Interviewer: The target is the sugar-specific transcriptional regulator TrmB: MGSEVFQKVIRQNEVLISLLGRIAFTEDKVREIVTKNKRVDLRVKYIEGYNACDGNKTITEIAKIIGVDTSTASPIFNDWEDIGIIYESHKKGTRARYYRKIFPI

The starting minibinder is: DEYREFAEALQAVLRSKLSRAEKRRRLAEIAARIAAAESGEPDADAIAEKYRRGAGNDDFSRFLFRLLRRFLQAREERIEREAHQ

Computed backbone of the complex, before any changes:
Amino acid sequence: MGSEVFQKVIRQNEVLISLLGRIAFTEDKVREIVTKNKRVDLRVKYIEGYNACDGNKTITEIAKIIGVDTSTASPIFNDWEDIGIIYESHKKGTRARYYRKIFPI
Amino acid sequence: DEYREFAEALQAVLRSKLSRAEKRRRLAEIAARIAAAESGEPDADAIAEKYRRGAGNDDFSRFLFRLLRRFLQAREERIEREAHQ
């Protein structure tokens, strides 16, 4: 019924949040936050994991992309959310928490 | 409705060719208007002053970003609810 209108609002909001994020952060700053104090062999994987945050993956799924267990990824996601470089994507009808990057790096 | 008006004002600023600093100032003004409208806060001048005071600060830019992001997500939820009525 209103599905096409709602989908347009979601896509519009994703664009607006990305533009807002670029006022608060630069790509270089986000990349620095994502890779700082990480093992050299995992830095590229952390960037891949961050860029995989598309609102449709759980922390466990992102942890697999990075190559760490969920217990390692969870405090990292808490830090990223506190800093503001990811945000919770609202999905009604599910208990799972999904995160979205503010913009790709 | 006022949600649409605020969202349109926000989009106009973000799509503009204004400097990053000018965008921060304009976004702070919009955020103060949203906060005043939502709260019915009797001390609306305090809200506006807090936002003006912080407009040039990186920490405030992050706060402002989170507040405006929350506003956009609340608009999604409102539209979703209305579609189910």

Designer: Every structure and binding outcome here is computed, not measured.

Interviewer: Briefly, what do the binder mutations L to F at position 27 and L to Y at 72 do to binding?

Designer: They severely impair predicted binding. Binder L27 rests against target L20 and I23, and binder L72 against target N13 and L16. The larger rings may not fit, but the mutant has no reliable pose to inspect.

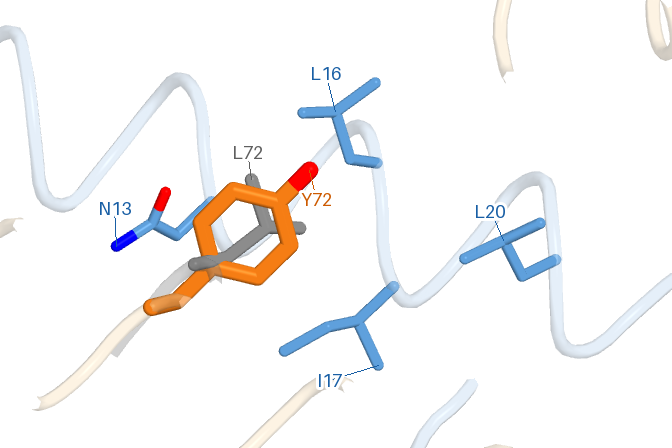
L to Y at 72 near target N13 and L16, with the old side chain gray, the new one orange and target residues blue. Here and below, any dashes link polar atoms that lie close in one sampled model; the text goes by what most predictions agree on, which may be fewer bonds.

Interviewer: What verdict would you give L to Q at position 14, L to F at 72 and E to R at 76?

Designer: Unfavourable; predicted binding drops sharply, leaving no credible pose. Polar glutamine may suit target L16, L19 and L20 less well than binder L14 does, though any of the mutations could be responsible.

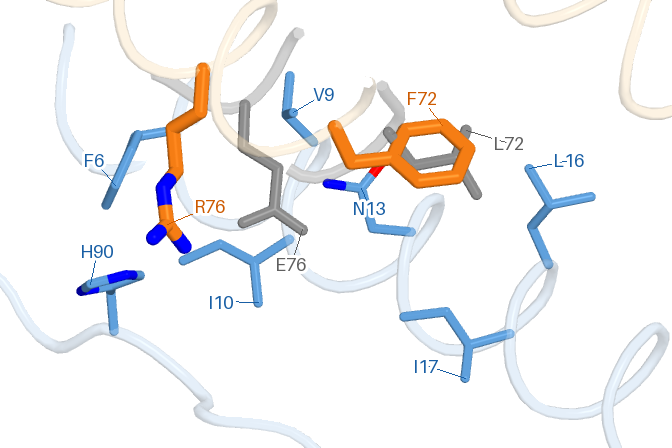
E to R at 76 and L to F at 72, near target I10, N13 and L16.

Interviewer: Do R to E at position 62 and F to N at 65 compromise binding?

Designer: Yes, heavily, and the predicted placement becomes uncertain. Binder R62 touches target F25, while binder F65 nestles among target I17, L20, G21, A24 and F25. Small, polar asparagine probably cannot replace that ring.

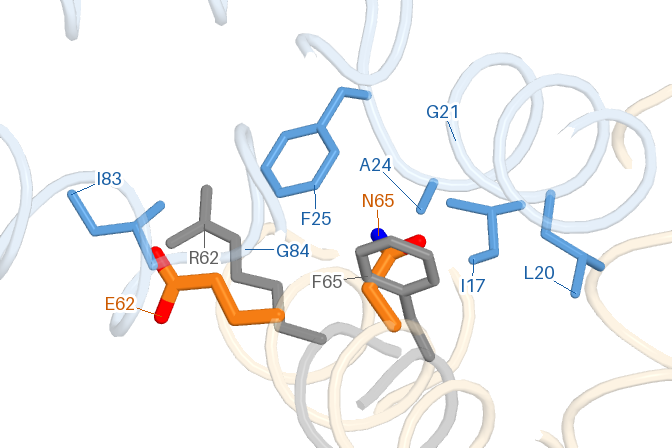
F to N at 65 and R to E at 62, near target L20 and F25.

Interviewer: Do R to K at position 66, R to H at 69 and L to Y at 72 render the binder less effective?

Designer: Yes, far less in the prediction, with no dependable pose. Binder R66 only grazes the target, while binder R69 lies against target I17 and Y87. Tyrosine at 72 is again suspect, but not isolated.

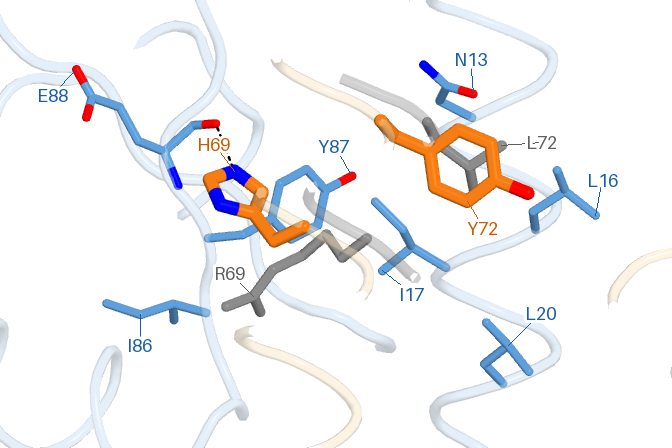
R to H at 69 and L to Y at 72, near target N13, I17 and Y87.

Interviewer: Is the mutant with L to V at position 72, E to L at 76 and I to T at 79 worth pursuing?

Designer: No, it is predicted to bind worse. Binder V72 keeps the backbone hydrogen bond to target N13. Binder L76 gains hydrophobic contacts but loses glutamate's bond to that asparagine, and binder T79 scarcely reaches target V9. Those losses may outweigh the gains.

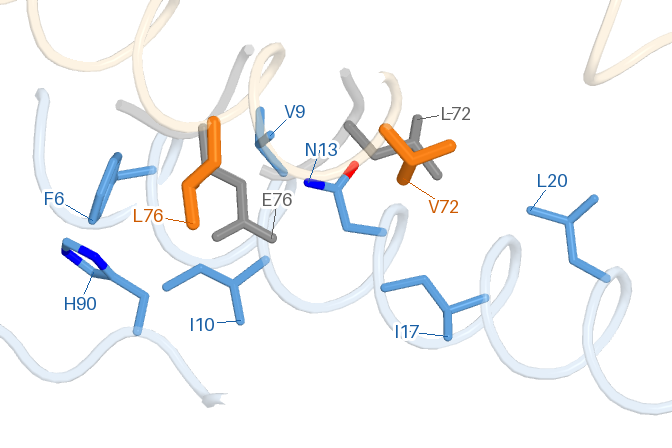
E to L at 76 and L to V at 72, near target F6, I10 and N13.

Interviewer: Do K to A at position 23 and F to Y at 65 undermine the working design?

Designer: Yes, modelled binding falls. Binder A23 largely lets go of target I23. Binder Y65 adds a hydrogen bond to the backbone of target G84 but loses target I102. Reduced packing or the cost of burying a hydroxyl could explain it.

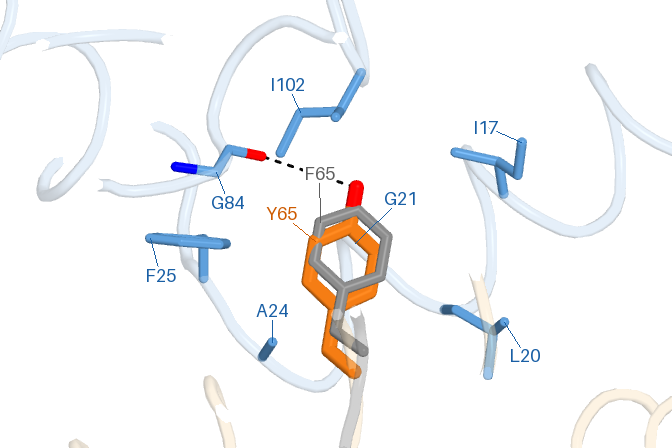
F to Y at 65, near target F25, G84 and I102.

Interviewer: And the effect of L to I at position 27 with R to S at 69?

Designer: Predicted binding is greatly impaired, and no pose is convincing. Isoleucine's branching may disturb the fit against target L20 and I23, and serine may fall short of target I17 and Y87.

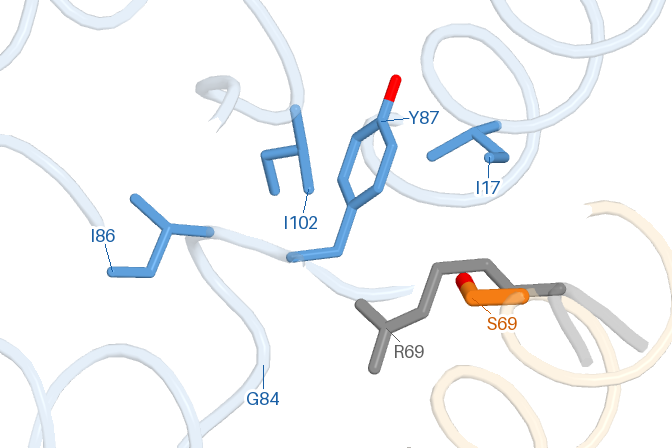
R to S at 69, near target I17 and Y87.

Interviewer: Your verdict on L to V at position 10, R to K at 62 and F to L at 65?

Designer: Unfavourable; computed binding plunges, without a trustworthy pose. The side chains all shrink near target L20 or F25, suggesting that preserving charge and hydrophobicity is not enough.

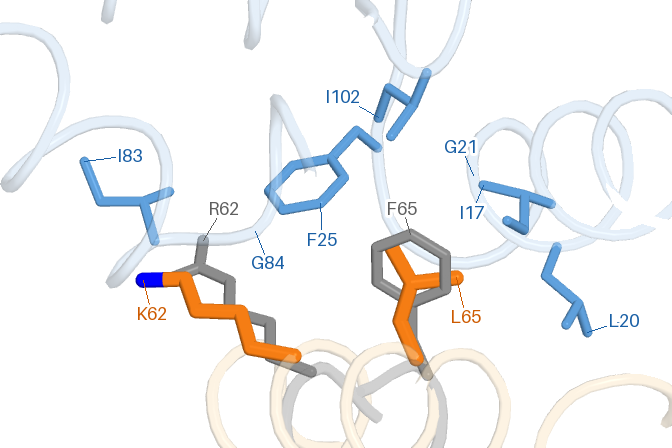
F to L at 65 and R to K at 62, near target L20 and F25.

Interviewer: Do R to Y at position 75 and E to Q at 76 compromise binding?

Designer: No, they are a predicted improvement, and this becomes the working design. Binder Q76 keeps the hydrogen bond to target N13 and extends its packing from target I10 to F6 and V9. Binder position 75 has little contact before or after, but may still contribute.

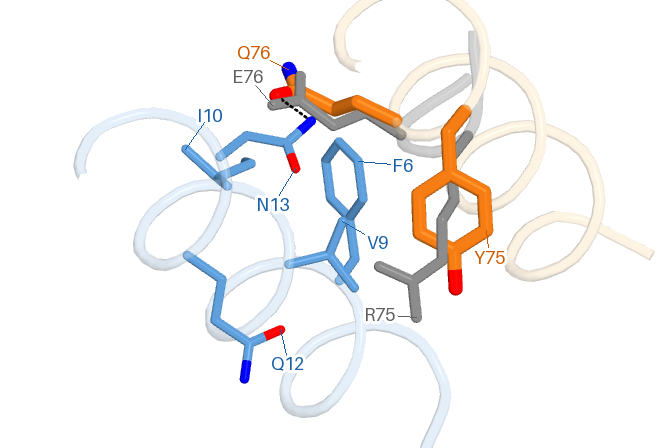
E to Q at 76 and R to Y at 75, near target F6, V9 and N13.

Interviewer: Do R to G at position 69 and E to P at 80 make the binder less effective?

Designer: Yes, predicted binding is far weaker and the pose unresolved. The old side chains meet target I17, Y87 and F6, and glycine and proline may also destabilize the binder's fourth helix.

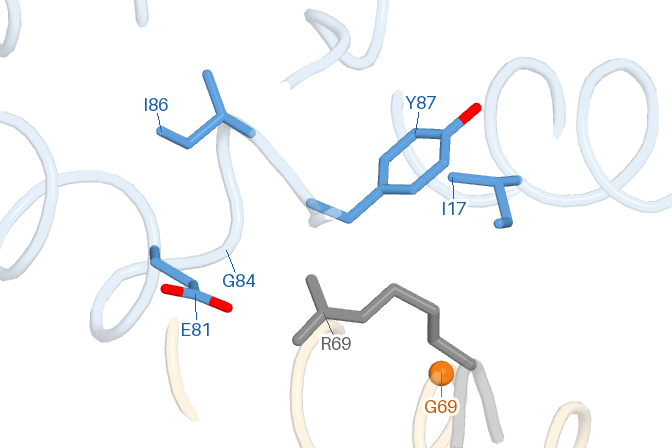
R to G at 69, near target I17 and Y87.

Interviewer: Is R to Y at position 20 with F to G at 65 worth pursuing?

Designer: No, it is expected to bind much worse. Binder Y20 still touches target I23 but loses arginine's hydrogen bond to its backbone. Binder G65 gives up nearly all the ring's contacts, probably leaving a hole.

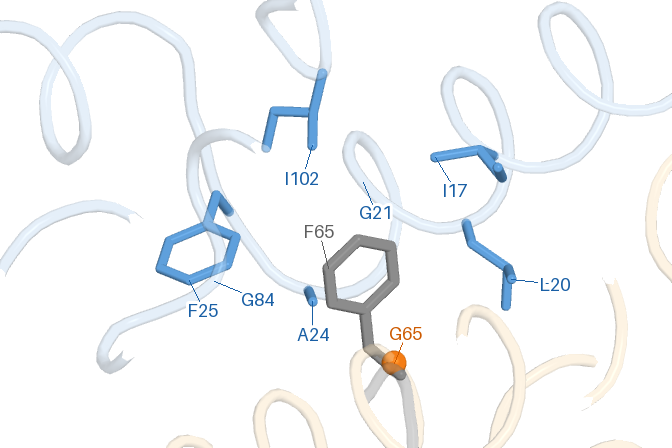
F to G at 65, near target I17, L20 and F25.

Interviewer: Do L to D at position 68 and I to N at 79 undermine the working design?

Designer: Yes, predicted binding suffers badly, and placement is unreliable. Binder L68 covers target L20, and binder I79 meets target F6 and V9. Charged or polar groups likely suit these greasy surfaces poorly.

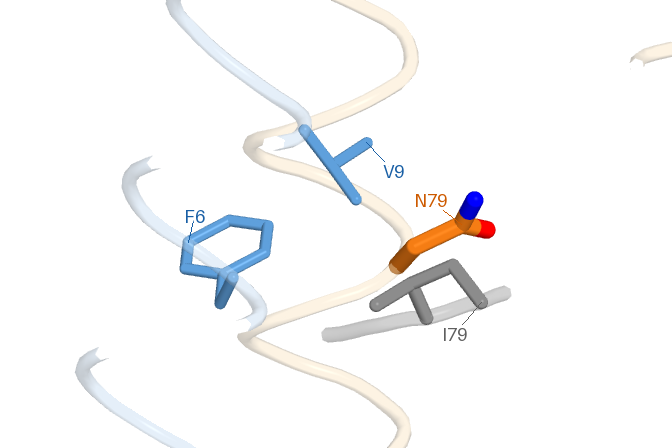
I to N at 79, overlaid on the working design's pose, near target F6 and V9.

Interviewer: Briefly, Q to L at position 11 and F to A at 60?

Designer: They improve predicted binding, and both carry forward. Binder L11 offers target L16 a nonpolar partner in place of glutamine. Binder position 60 has no stable contact either way. Elsewhere, binder Y3 gains hydrogen bonds to target Q12 and N13, a shift either mutation might cause.

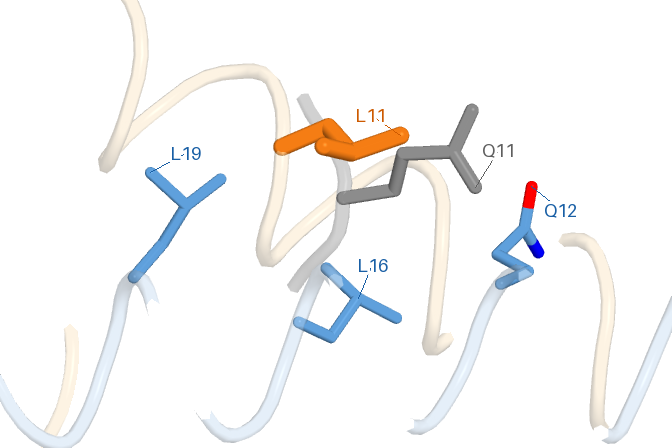
Q to L at 11, near target Q12 and L16.

Interviewer: How would you judge R to E at position 62 with R to V at 69?

Designer: Neutral; predicted binding is about flat, so the working design stays. Binder E62 still touches target F25. Binder V69 keeps target I17 but loses target Y87 and a hydrogen bond to target G84's backbone, contacts that seem dispensable here.

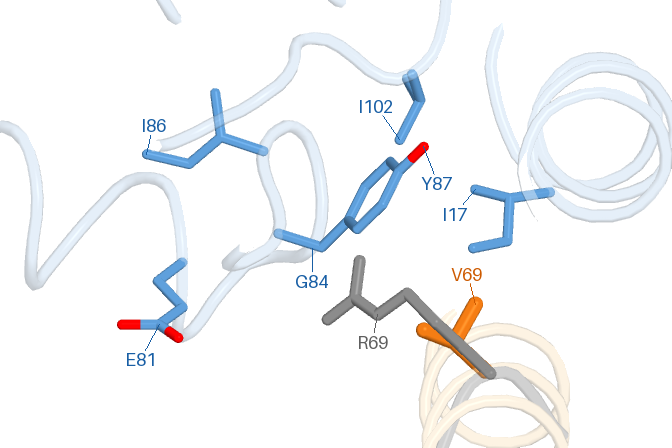
R to V at 69, near target I17, G84 and Y87.

Interviewer: Do L to A at position 14, L to V at 67 and H to N at 84 compromise binding?

Designer: Yes, the predicted loss is large. Binder A14 no longer reaches target L20 and I23, binder N84 drops a hydrogen bond to target K92, and binder Y3 disengages. Each may matter, while binder position 67 stays off the interface.

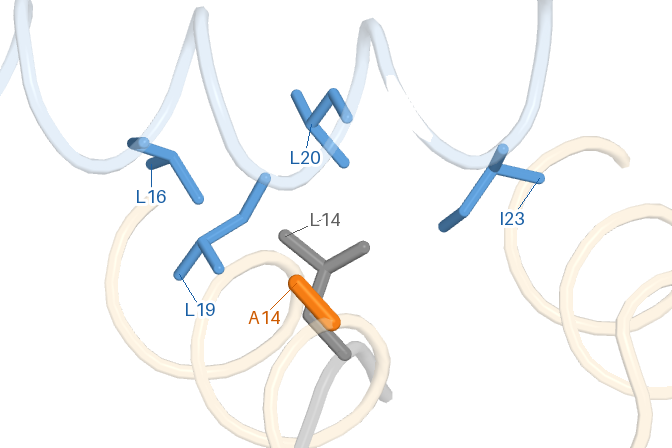
L to A at 14, near target L19, L20 and I23.

Interviewer: Do R to E at position 62, L to V at 64 and R to V at 69 render the binder less effective?

Designer: No, it is predicted to be more effective, and all three are kept. Binder V69 retains target I17, and binder E62 now forms a salt bridge with target K29. Only binder V64 distinguishes this from the neutral mutant. It makes no lasting target contact, so it presumably helps indirectly.

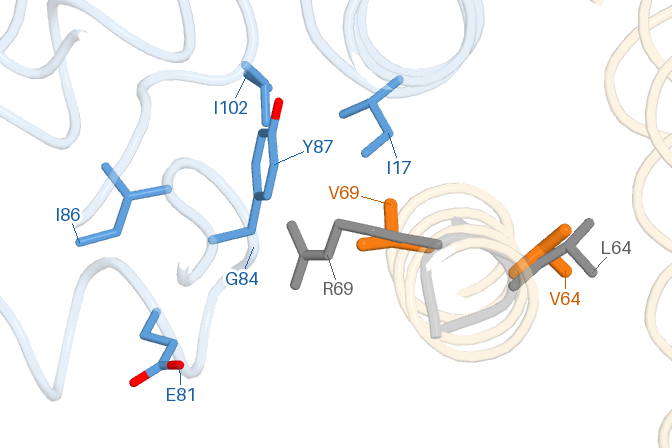
R to V at 69 and L to V at 64, with target I17 and Y87.

Interviewer: Which design is best overall?

Designer: This last one, predicted to bind far better than the start: DEYREFAEALLAVLRSKLSRAEKRRRLAEIAARIAAAESGEPDADAIAEKYRRGAGNDDASEFVFRLLVRFLQAYQERIEREAHQ

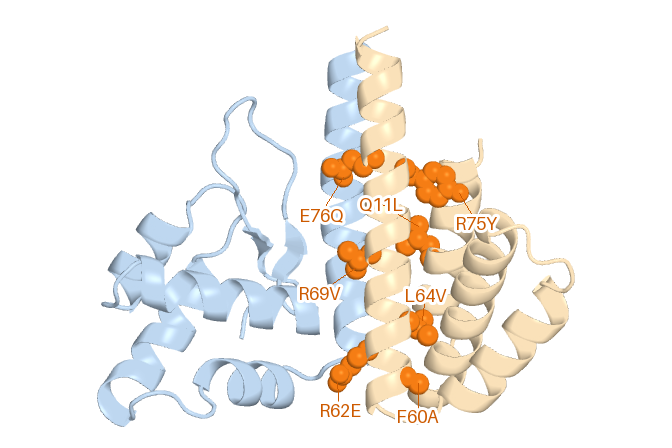
The final complex, with the target pale blue, the binder pale orange and mutated side chains as orange spheres.

Interviewer: What does this target want from a binder?

Designer: The predictions favour hydrophobic cover for the target helix from L16 to I23: phenylalanine at binder position 65, leucines at 11, 14, 27, 68 and 72, and room for valine at 69. Binder I79 covers target V9. Around that core, they favour hydrogen bonds from binder Y3 and Q76 to target N13 and from binder R20 to target I23's backbone, plus binder E62 opposite target K29.

They disfavour mutants that replace binder F65, put rings at 72, shrink 14, make hydrophobic contacts polar or put helix breakers in the fourth helix. Because the mutations come in groups, these individual preferences remain inferences.